Design review: a 93-residue minibinder against a bacterial relaxase

The target is a relaxase from bacteria, possibly a single domain of the full protein: MTYNLIERIENLRKNDKNKSCAAVVRYLRNEKHIKVNTSEFSLFARGTYDPPKSELVLSEADKLVTRWEHEAKYDTERNGSVTA
The starting minibinder: PSKLARQLIKYEKKVKNANPEELIELSLQFLDELLDDLEVEEYTEEEQQLVAKIIAAKDKLEATRDIKYIKEAVKLIEKLIKVEEKREAEENN

Computed backbone of the complex, before any changes:
């Protein structure tokens, strides 16, 4: 489920400026201790370049982005909306 | 001069007197820092393909420690600088 990570991150950033590709890379480096740079992450996520090391990077990025999406969905559900 | 060109010039000065082992380590550090600084999301498909080739050269340098991959990476960076400058000229028109 790592496809479209860039689009998913961009959608998250519309409502939270802290949700960015740079933030994902910082998390991977600082919290998961994965050696990755922003160019690598961007190309891995776009499918432009797919070396074996991309599997770990995309897997861990997907976990983070999925968590962010769950948090955003929970906030939307608590704010509620009336069904038209 | 572009930011990428300035980074390349700075790197070339830094490695001028490096022995082979220092050359490899400084080049790996330079490539990693450069690739972290690029805004690939702002690049065209052509520019992104060049970045992918630079990353591949860096990975091969890291795996083999063969200095030919340093030369390859630098050539690709020089090409990226040219392509970037052309794009900036078009965007200002």
């Amino acid at each position: 489920m790592t496809y479209n990570l860039i689009e998913r991150i961009e959608n998250l950033r519309k409502n939270d400026k802290n949700k960015s590709c740079a933030a994902v890379v910082r998390y991977l480096r600082n919290e998961k201790h994965i050696k990755v740079n922003t160019s690598e992450f961007s190309l891995f996520a776009r499918g432009t370049y797919d070396p074996p090391k991309s599997e770990l990077v995309l897997s861990e990025a997907d976990k983070l982005v999925t968590r962010w999406e769950h948090e955003a969905k929970y906030d939307t559900e608590r704010n509620g909306s009336v069904t038209a | 001069p572009s930011k990428l060109a300035r980074q390349l010039i700075k790197y070339e000065k830094k490695v001028k007197n490096a022995n082979p082992e220092e050359l490899i380590e400084l080049s790996l550090q330079f490539l990693d820092e450069l690739l972290d600084d690029l805004e690939v999301e702002e690049y065209t498909e052509e520019e992104q393909q060049l970045v992918a080739k630079i990353i591949a050269a860096k990975d091969k340098l890291e795996a083999t420690r063969d200095i030919k991959y340093i030369k390859e990476a630098v050539k690709l960076i020089e090409k990226l600088i040219k392509v970037e400058e052309k794009r900036e000229a078009e965007e200002n028109n």
Every structure, contact and outcome below was computed by a structure prediction model, which also scored the interfaces; nothing was measured.

The first candidate carried D32A + L38I and is predicted to be harmless, leaving binding about the same, so the starting design remained the current lead. Asp32, on the binder's second helix, had no steady contact with the target; as alanine, its backbone hydrogen-bonded to the target's Asn37. Leu38, in the loop after that helix, had only grazed Thr38 and Ser39, and as isoleucine its backbone bonded to Ser39. Elsewhere, the backbone bonds from the binder's Leu35 and Asp36 to Thr38 disappeared, while Lys58 gained a salt bridge with Glu40. Gains and losses may simply have offset each other.

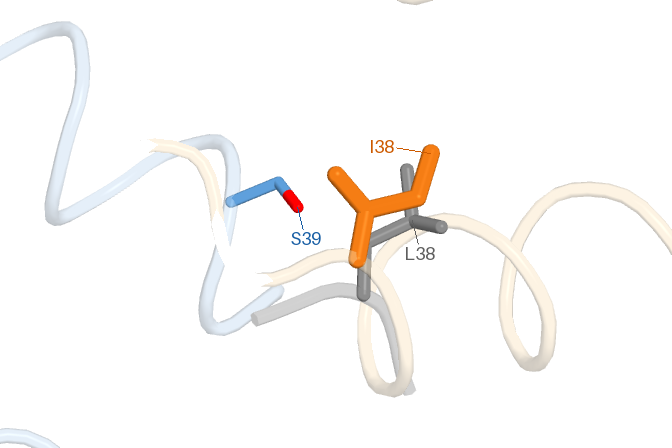
L38I beside the target's Ser39, with the old side chain in gray, the new one in orange and the target in blue. Each close-up shows one of several predicted models, with close polar atoms joined by dashes; only those that persist from model to model count as bonds in the text.

The next candidate, L35M + V51F, is computed to be unfavorable, and the current lead was kept. Leu35, near the end of helix 2, lay against the target's Ser39, and its backbone bonded to Thr38 and Ser39. Val51, on helix 3, rested on Leu43. The model settled on no reliable arrangement for the variant, so its new contacts cannot be read. Phenylalanine is much larger than valine and may have been hard to fit against Leu43, but the two changes were not separated.

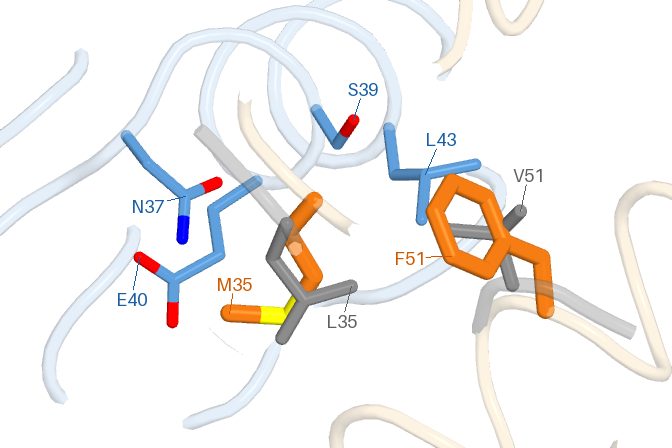
L35M and V51F, with the target's Asn37, Ser39, Glu40 and Leu43.

I55H + D59Y followed, and the predicted effect is strongly negative; the current lead did not change. Both residues sit on helix 3. Ile55 covered the target's Ser39, Glu40 and Tyr49, whereas Asp59 sat near Glu40, a pairing of like charges. Tyrosine would remove that repulsion, yet the candidate still lost badly and its placement was uncertain. A likely contributor is the exchange of greasy isoleucine for more polar histidine against Tyr49.

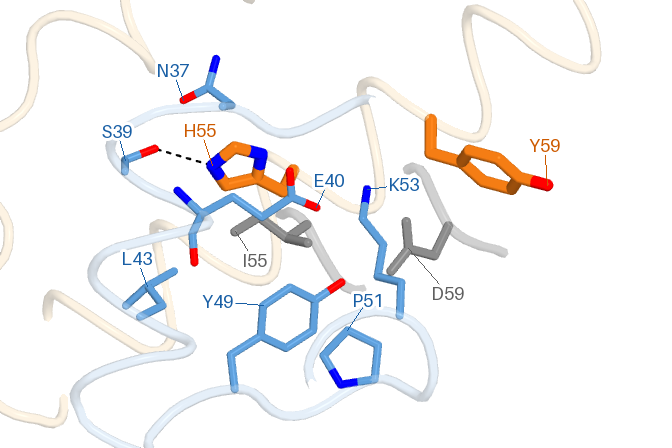
I55H and D59Y, with target residues including Ser39, Glu40, Leu43 and Tyr49.

V51F + A52Y put two aromatic rings side by side on helix 3, and this is predicted to be harmful. The current lead stood. Val51 had been resting on the target's Leu43 and Ala52 on Tyr49, both through small side chains. The variant's pose was too uncertain to show what replaced those contacts. Bulk is the simplest suspect, since both residues grew considerably where the binder lies close to the target.

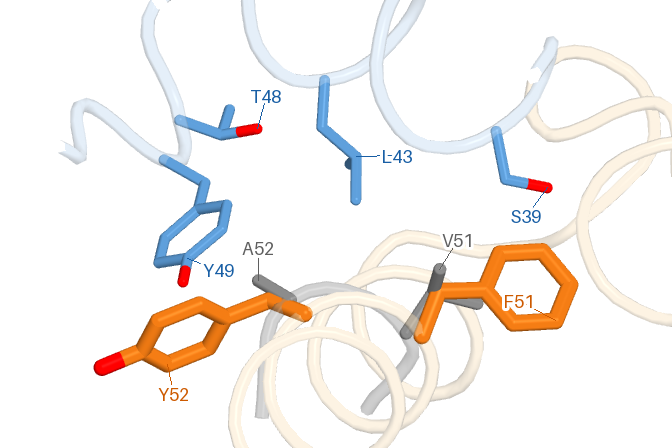
V51F and A52Y, with the target's Ser39, Leu43, Thr48 and Tyr49.

The candidate with D36H + K58Q is also computed to be unfavorable, so the current lead was retained. Asp36, on helix 2, had formed a salt bridge with the target's Arg29, lain against Asn37 and bonded to Thr38 through both its side chain and its backbone. Lys58, on helix 3, had no steady contact in that lead. No dependable pose emerged for the variant. Histidine lacks aspartate's negative charge, which probably cost the pairing with Arg29.

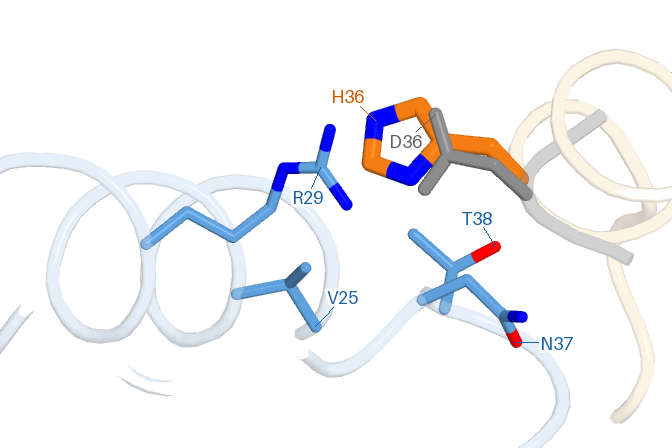
D36H, with the target's Val25, Arg29, Asn37 and Thr38.

With L35N + I55K, the predicted effect is negative by a wide margin, and the current lead was unchanged. The candidate replaced two greasy residues: Leu35, set against the target's Ser39, and Ile55, set against Ser39, Glu40 and Tyr49. The variant's own pose was unreliable. Lysine could in principle pair with Glu40, but any such gain did not rescue the candidate. Putting polar groups where nonpolar ones had been buried is a plausible cause, though the blame cannot be divided.

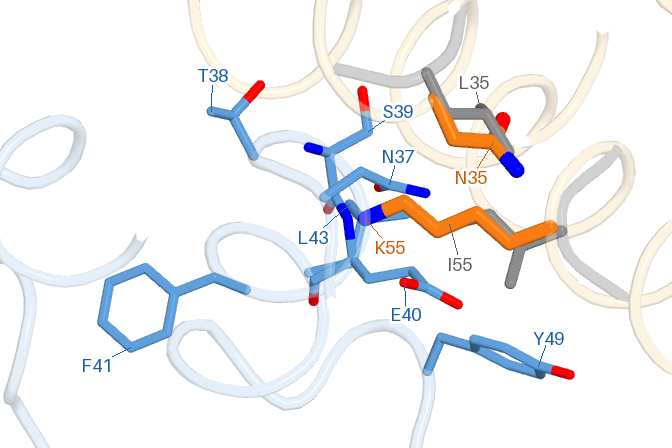
L35N and I55K laid onto the earlier design's pose, with target residues including Asn37, Ser39, Glu40 and Tyr49.

D37S + E39P is predicted to be helpful, and this candidate became the current lead. Asp37, at the end of helix 2, only grazed the target's Thr38, and the serine did the same. Glu39, in the following loop, had no steady contact before the change, and neither did the proline after it. The contacts therefore do not explain the gain, and nothing here shows which change supplied it.

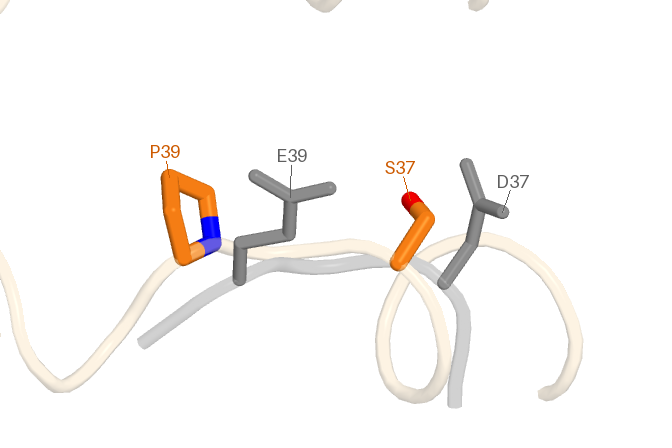
D37S and E39P, where no target residue is close enough to be drawn.

Built on that new lead, E22K + V40D is computed to be highly unfavorable, and the lead was kept. Glu22 lies on helix 2 away from the target. Val40, in the loop between helices 2 and 3, nestled against the target's Ser39, Ser42 and Leu43. The variant had no trustworthy pose, but a charged aspartate is a poor match for greasy Leu43, which may account for much of the loss.

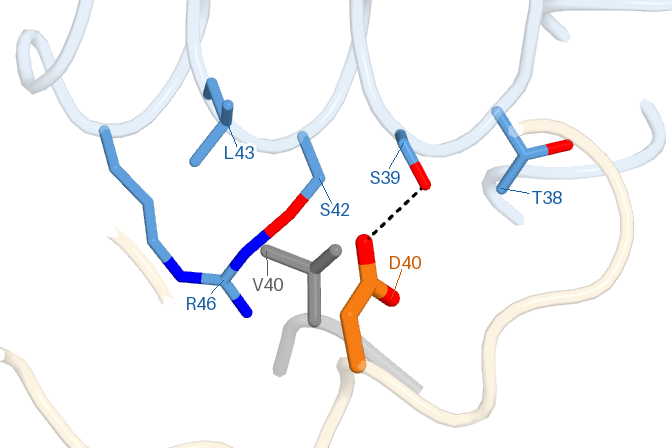
V40D, with the target's Thr38, Ser39, Ser42, Leu43 and Arg46.

L35I + Q48M is predicted to be very harmful, so the current lead stayed in place. Here the interface could be read. Isoleucine at 35 kept a backbone bond to the target's Ser39 but lost the one to Thr38, along with leucine's packing on Asn37 and Ser39. Gln48, on helix 3, gave up its hydrogen bond to Thr48; the methionine rested on Leu43 and Arg46 instead. Asp36 also lost its salt bridge with Arg29. New contacts from Ala56 and Asp59 to Tyr49 evidently did not compensate. The lost polar and charged contacts around helix 2 probably mattered most.

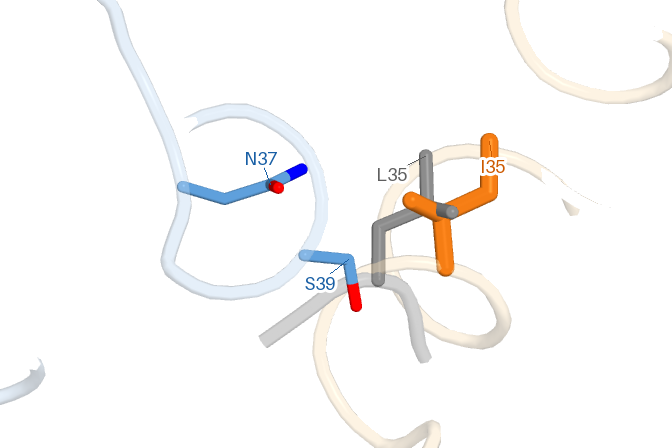
L35I, with the target's Asn37 and Ser39.

For L38M + E41Y, the predicted effect is negative, and the current lead held. Both residues are in the loop between helices 2 and 3. Methionine at 38 only brushed the target's Ser39, as leucine had. Glu41 had lightly touched Ser42 and Arg46; with tyrosine there, the backbone bonded to Arg46, and the binder's Gln48 also came to rest on that arginine. These contacts look like gains, so they do not explain the poorer result.

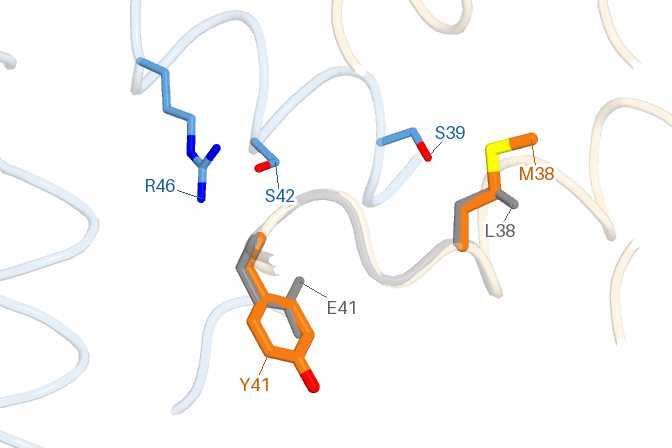
L38M and E41Y, with the target's Ser39, Ser42 and Arg46.

D32N + K58R is computed to be highly favorable, and it became the current lead. Asp32 had made no steady contact, whereas Asn32 hydrogen-bonded to the target's Asn37 through both backbone and side chain. Lys58 had sat near Lys35, like charge facing like. Arg58 instead bonded to Asn37 and formed a salt bridge with Glu40, though it remained close to Lys53, another positive charge. Asp36 gained a bond to Asn37, and Ile55 lost its contact with Ser39. The added polar and charged pairings offer a reasonable explanation, shared between the two changes.

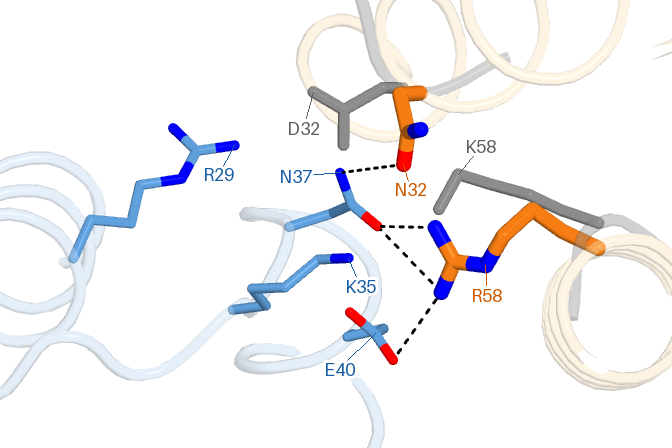
D32N and K58R, with the target's Arg29, Lys35, Asn37 and Glu40.

D36E + I55M, tried on this lead, is predicted to be severely harmful, and the lead was not replaced. Glu36 still lay against the target's Asn37 but lost the salt bridge with Arg29 and the bonds to Asn37 and Thr38. Asn32 lost its bonds to Asn37 as well. Met55, by contrast, touched more of the target than Ile55 had, adding Ser39 and Leu43 to Glu40 and Tyr49. Glutamate keeps the charge but is one carbon longer, which may have spoiled a close fit.

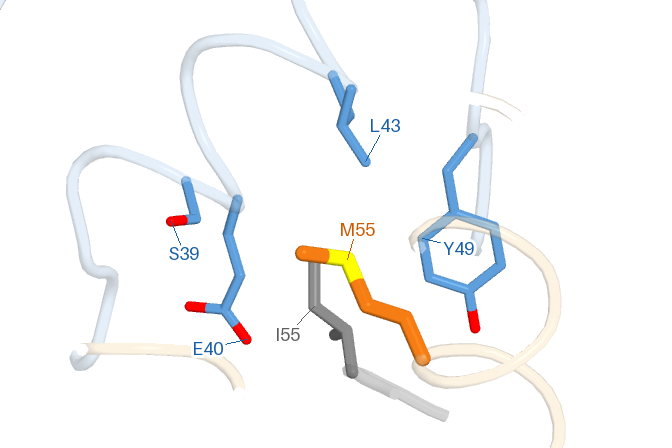
I55M, with the target's Ser39, Glu40, Leu43 and Tyr49.

With E41A + A56I, the predicted effect is positive, and the candidate became the current lead. At 41, both glutamate and alanine only skimmed the target's Arg46. At 56, on helix 3, alanine had scarcely reached Tyr49, while isoleucine lay firmly against it. That larger greasy contact is the likeliest source of the gain, although E41A was made at the same time.

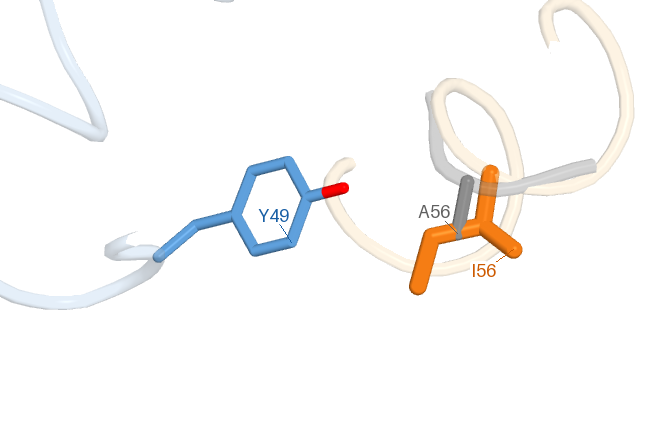
A56I beside the target's Tyr49.

L38G + I56A is computed to be unfavorable, and the current lead remained. Glycine at 38 grazed the target's Ser39, much as leucine had. Returning position 56 to alanine cut its contact with Tyr49 back to a light touch. This agrees with the idea that isoleucine's greasy surface helps there, but L38G may have contributed to the loss.

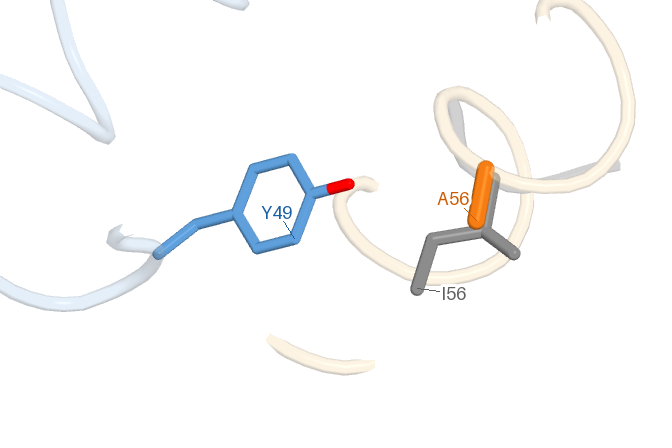
I56A beside the target's Tyr49.

S37A + I67K is predicted to be harmless, with binding about the same, so the current lead was left as it was. Alanine at 37 skimmed the target's Thr38 just as serine had. Position 67, on helix 4, had no steady contact with either side chain. With so little touching the target, a flat result is unsurprising.

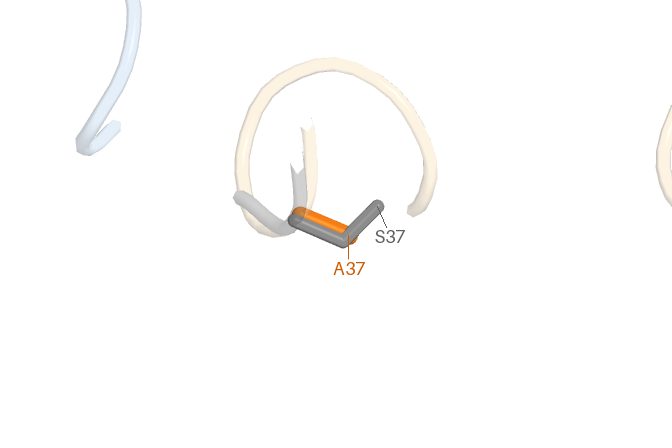
S37A, where no target residue is close enough to be drawn.

L35T + A52G is computed to be very unfavorable, and the current lead was kept. Leu35 had packed against the target's Asn37 and Ser39, with its backbone bonded to Thr38 and Ser39; Ala52 had rested on Tyr49. The variant's pose could not be trusted. Threonine is smaller and more polar than leucine, and glycine has no side chain to offer Tyr49, so lost packing is a fair inference.

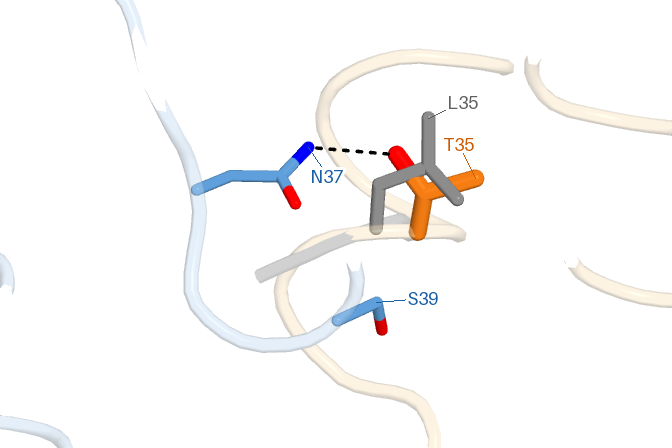
L35T, with the target's Asn37 and Ser39.

L35I + D36N is likewise predicted to be extremely harmful, and the current lead was not displaced. Asp36 had held Arg29 in a salt bridge and bonded to Asn37 and Thr38, next to Leu35 with its own packing and backbone bonds. No confident arrangement came out for the pair. Asparagine is close to aspartate in size but uncharged, so it cannot form that salt bridge, a probable part of the loss.

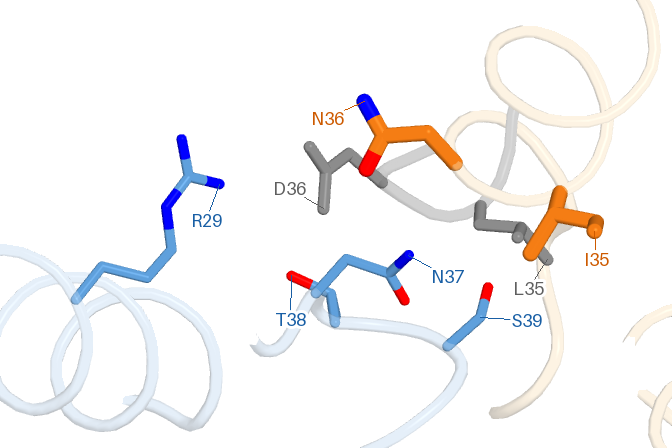
L35I and D36N, with the target's Arg29, Asn37, Thr38 and Ser39.

The best design overall is therefore the one that took up D37S + E39P, then D32N + K58R, then E41A + A56I, and it is predicted to bind far better than the start: PSKLARQLIKYEKKVKNANPEELIELSLQFLNELLDSLPVAEYTEEEQQLVAKIIIARDKLEATRDIKYIKEAVKLIEKLIKVEEKREAEENN

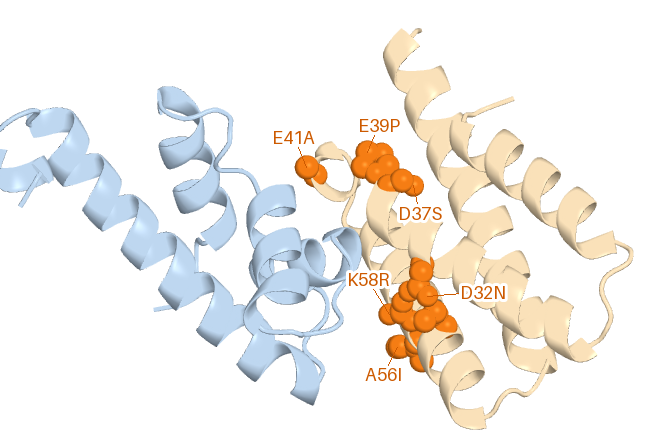
The whole final complex, with the target in pale blue, the binder in pale orange and the changed side chains as orange spheres.

Taken together, the predictions favor a binder that meets this target with a charged, polar edge beside a greasy patch. On helix 2, they favor aspartate at 36, facing Arg29, Asn37 and Thr38; histidine, glutamate and asparagine all appeared in losing candidates. They favor leucine at 35, where methionine, asparagine, isoleucine and threonine fared no better. Each of those replacements came with a partner, so the exact cost of any one is unknown. Asparagine at 32 and arginine at 58 look valuable as a pair, reaching Asn37 and Glu40.

The greasy patch centers on the target's Leu43 and Tyr49. The predictions favor modest nonpolar side chains there: valine at 40 and 51, alanine at 52, and isoleucine at 55 and probably 56. They advise against a charge at 40, polar replacements at 55 and large rings at 51 and 52. Glutamine at 48 is worth keeping for its contacts with Leu43 and Thr48, though methionine was tested there only alongside L35I. Asp59 still sits near Glu40, an unresolved clash of like charges. Positions 37 and 39 barely meet the target, yet changing them together was predicted to help, a reminder that contacts alone do not account for every result.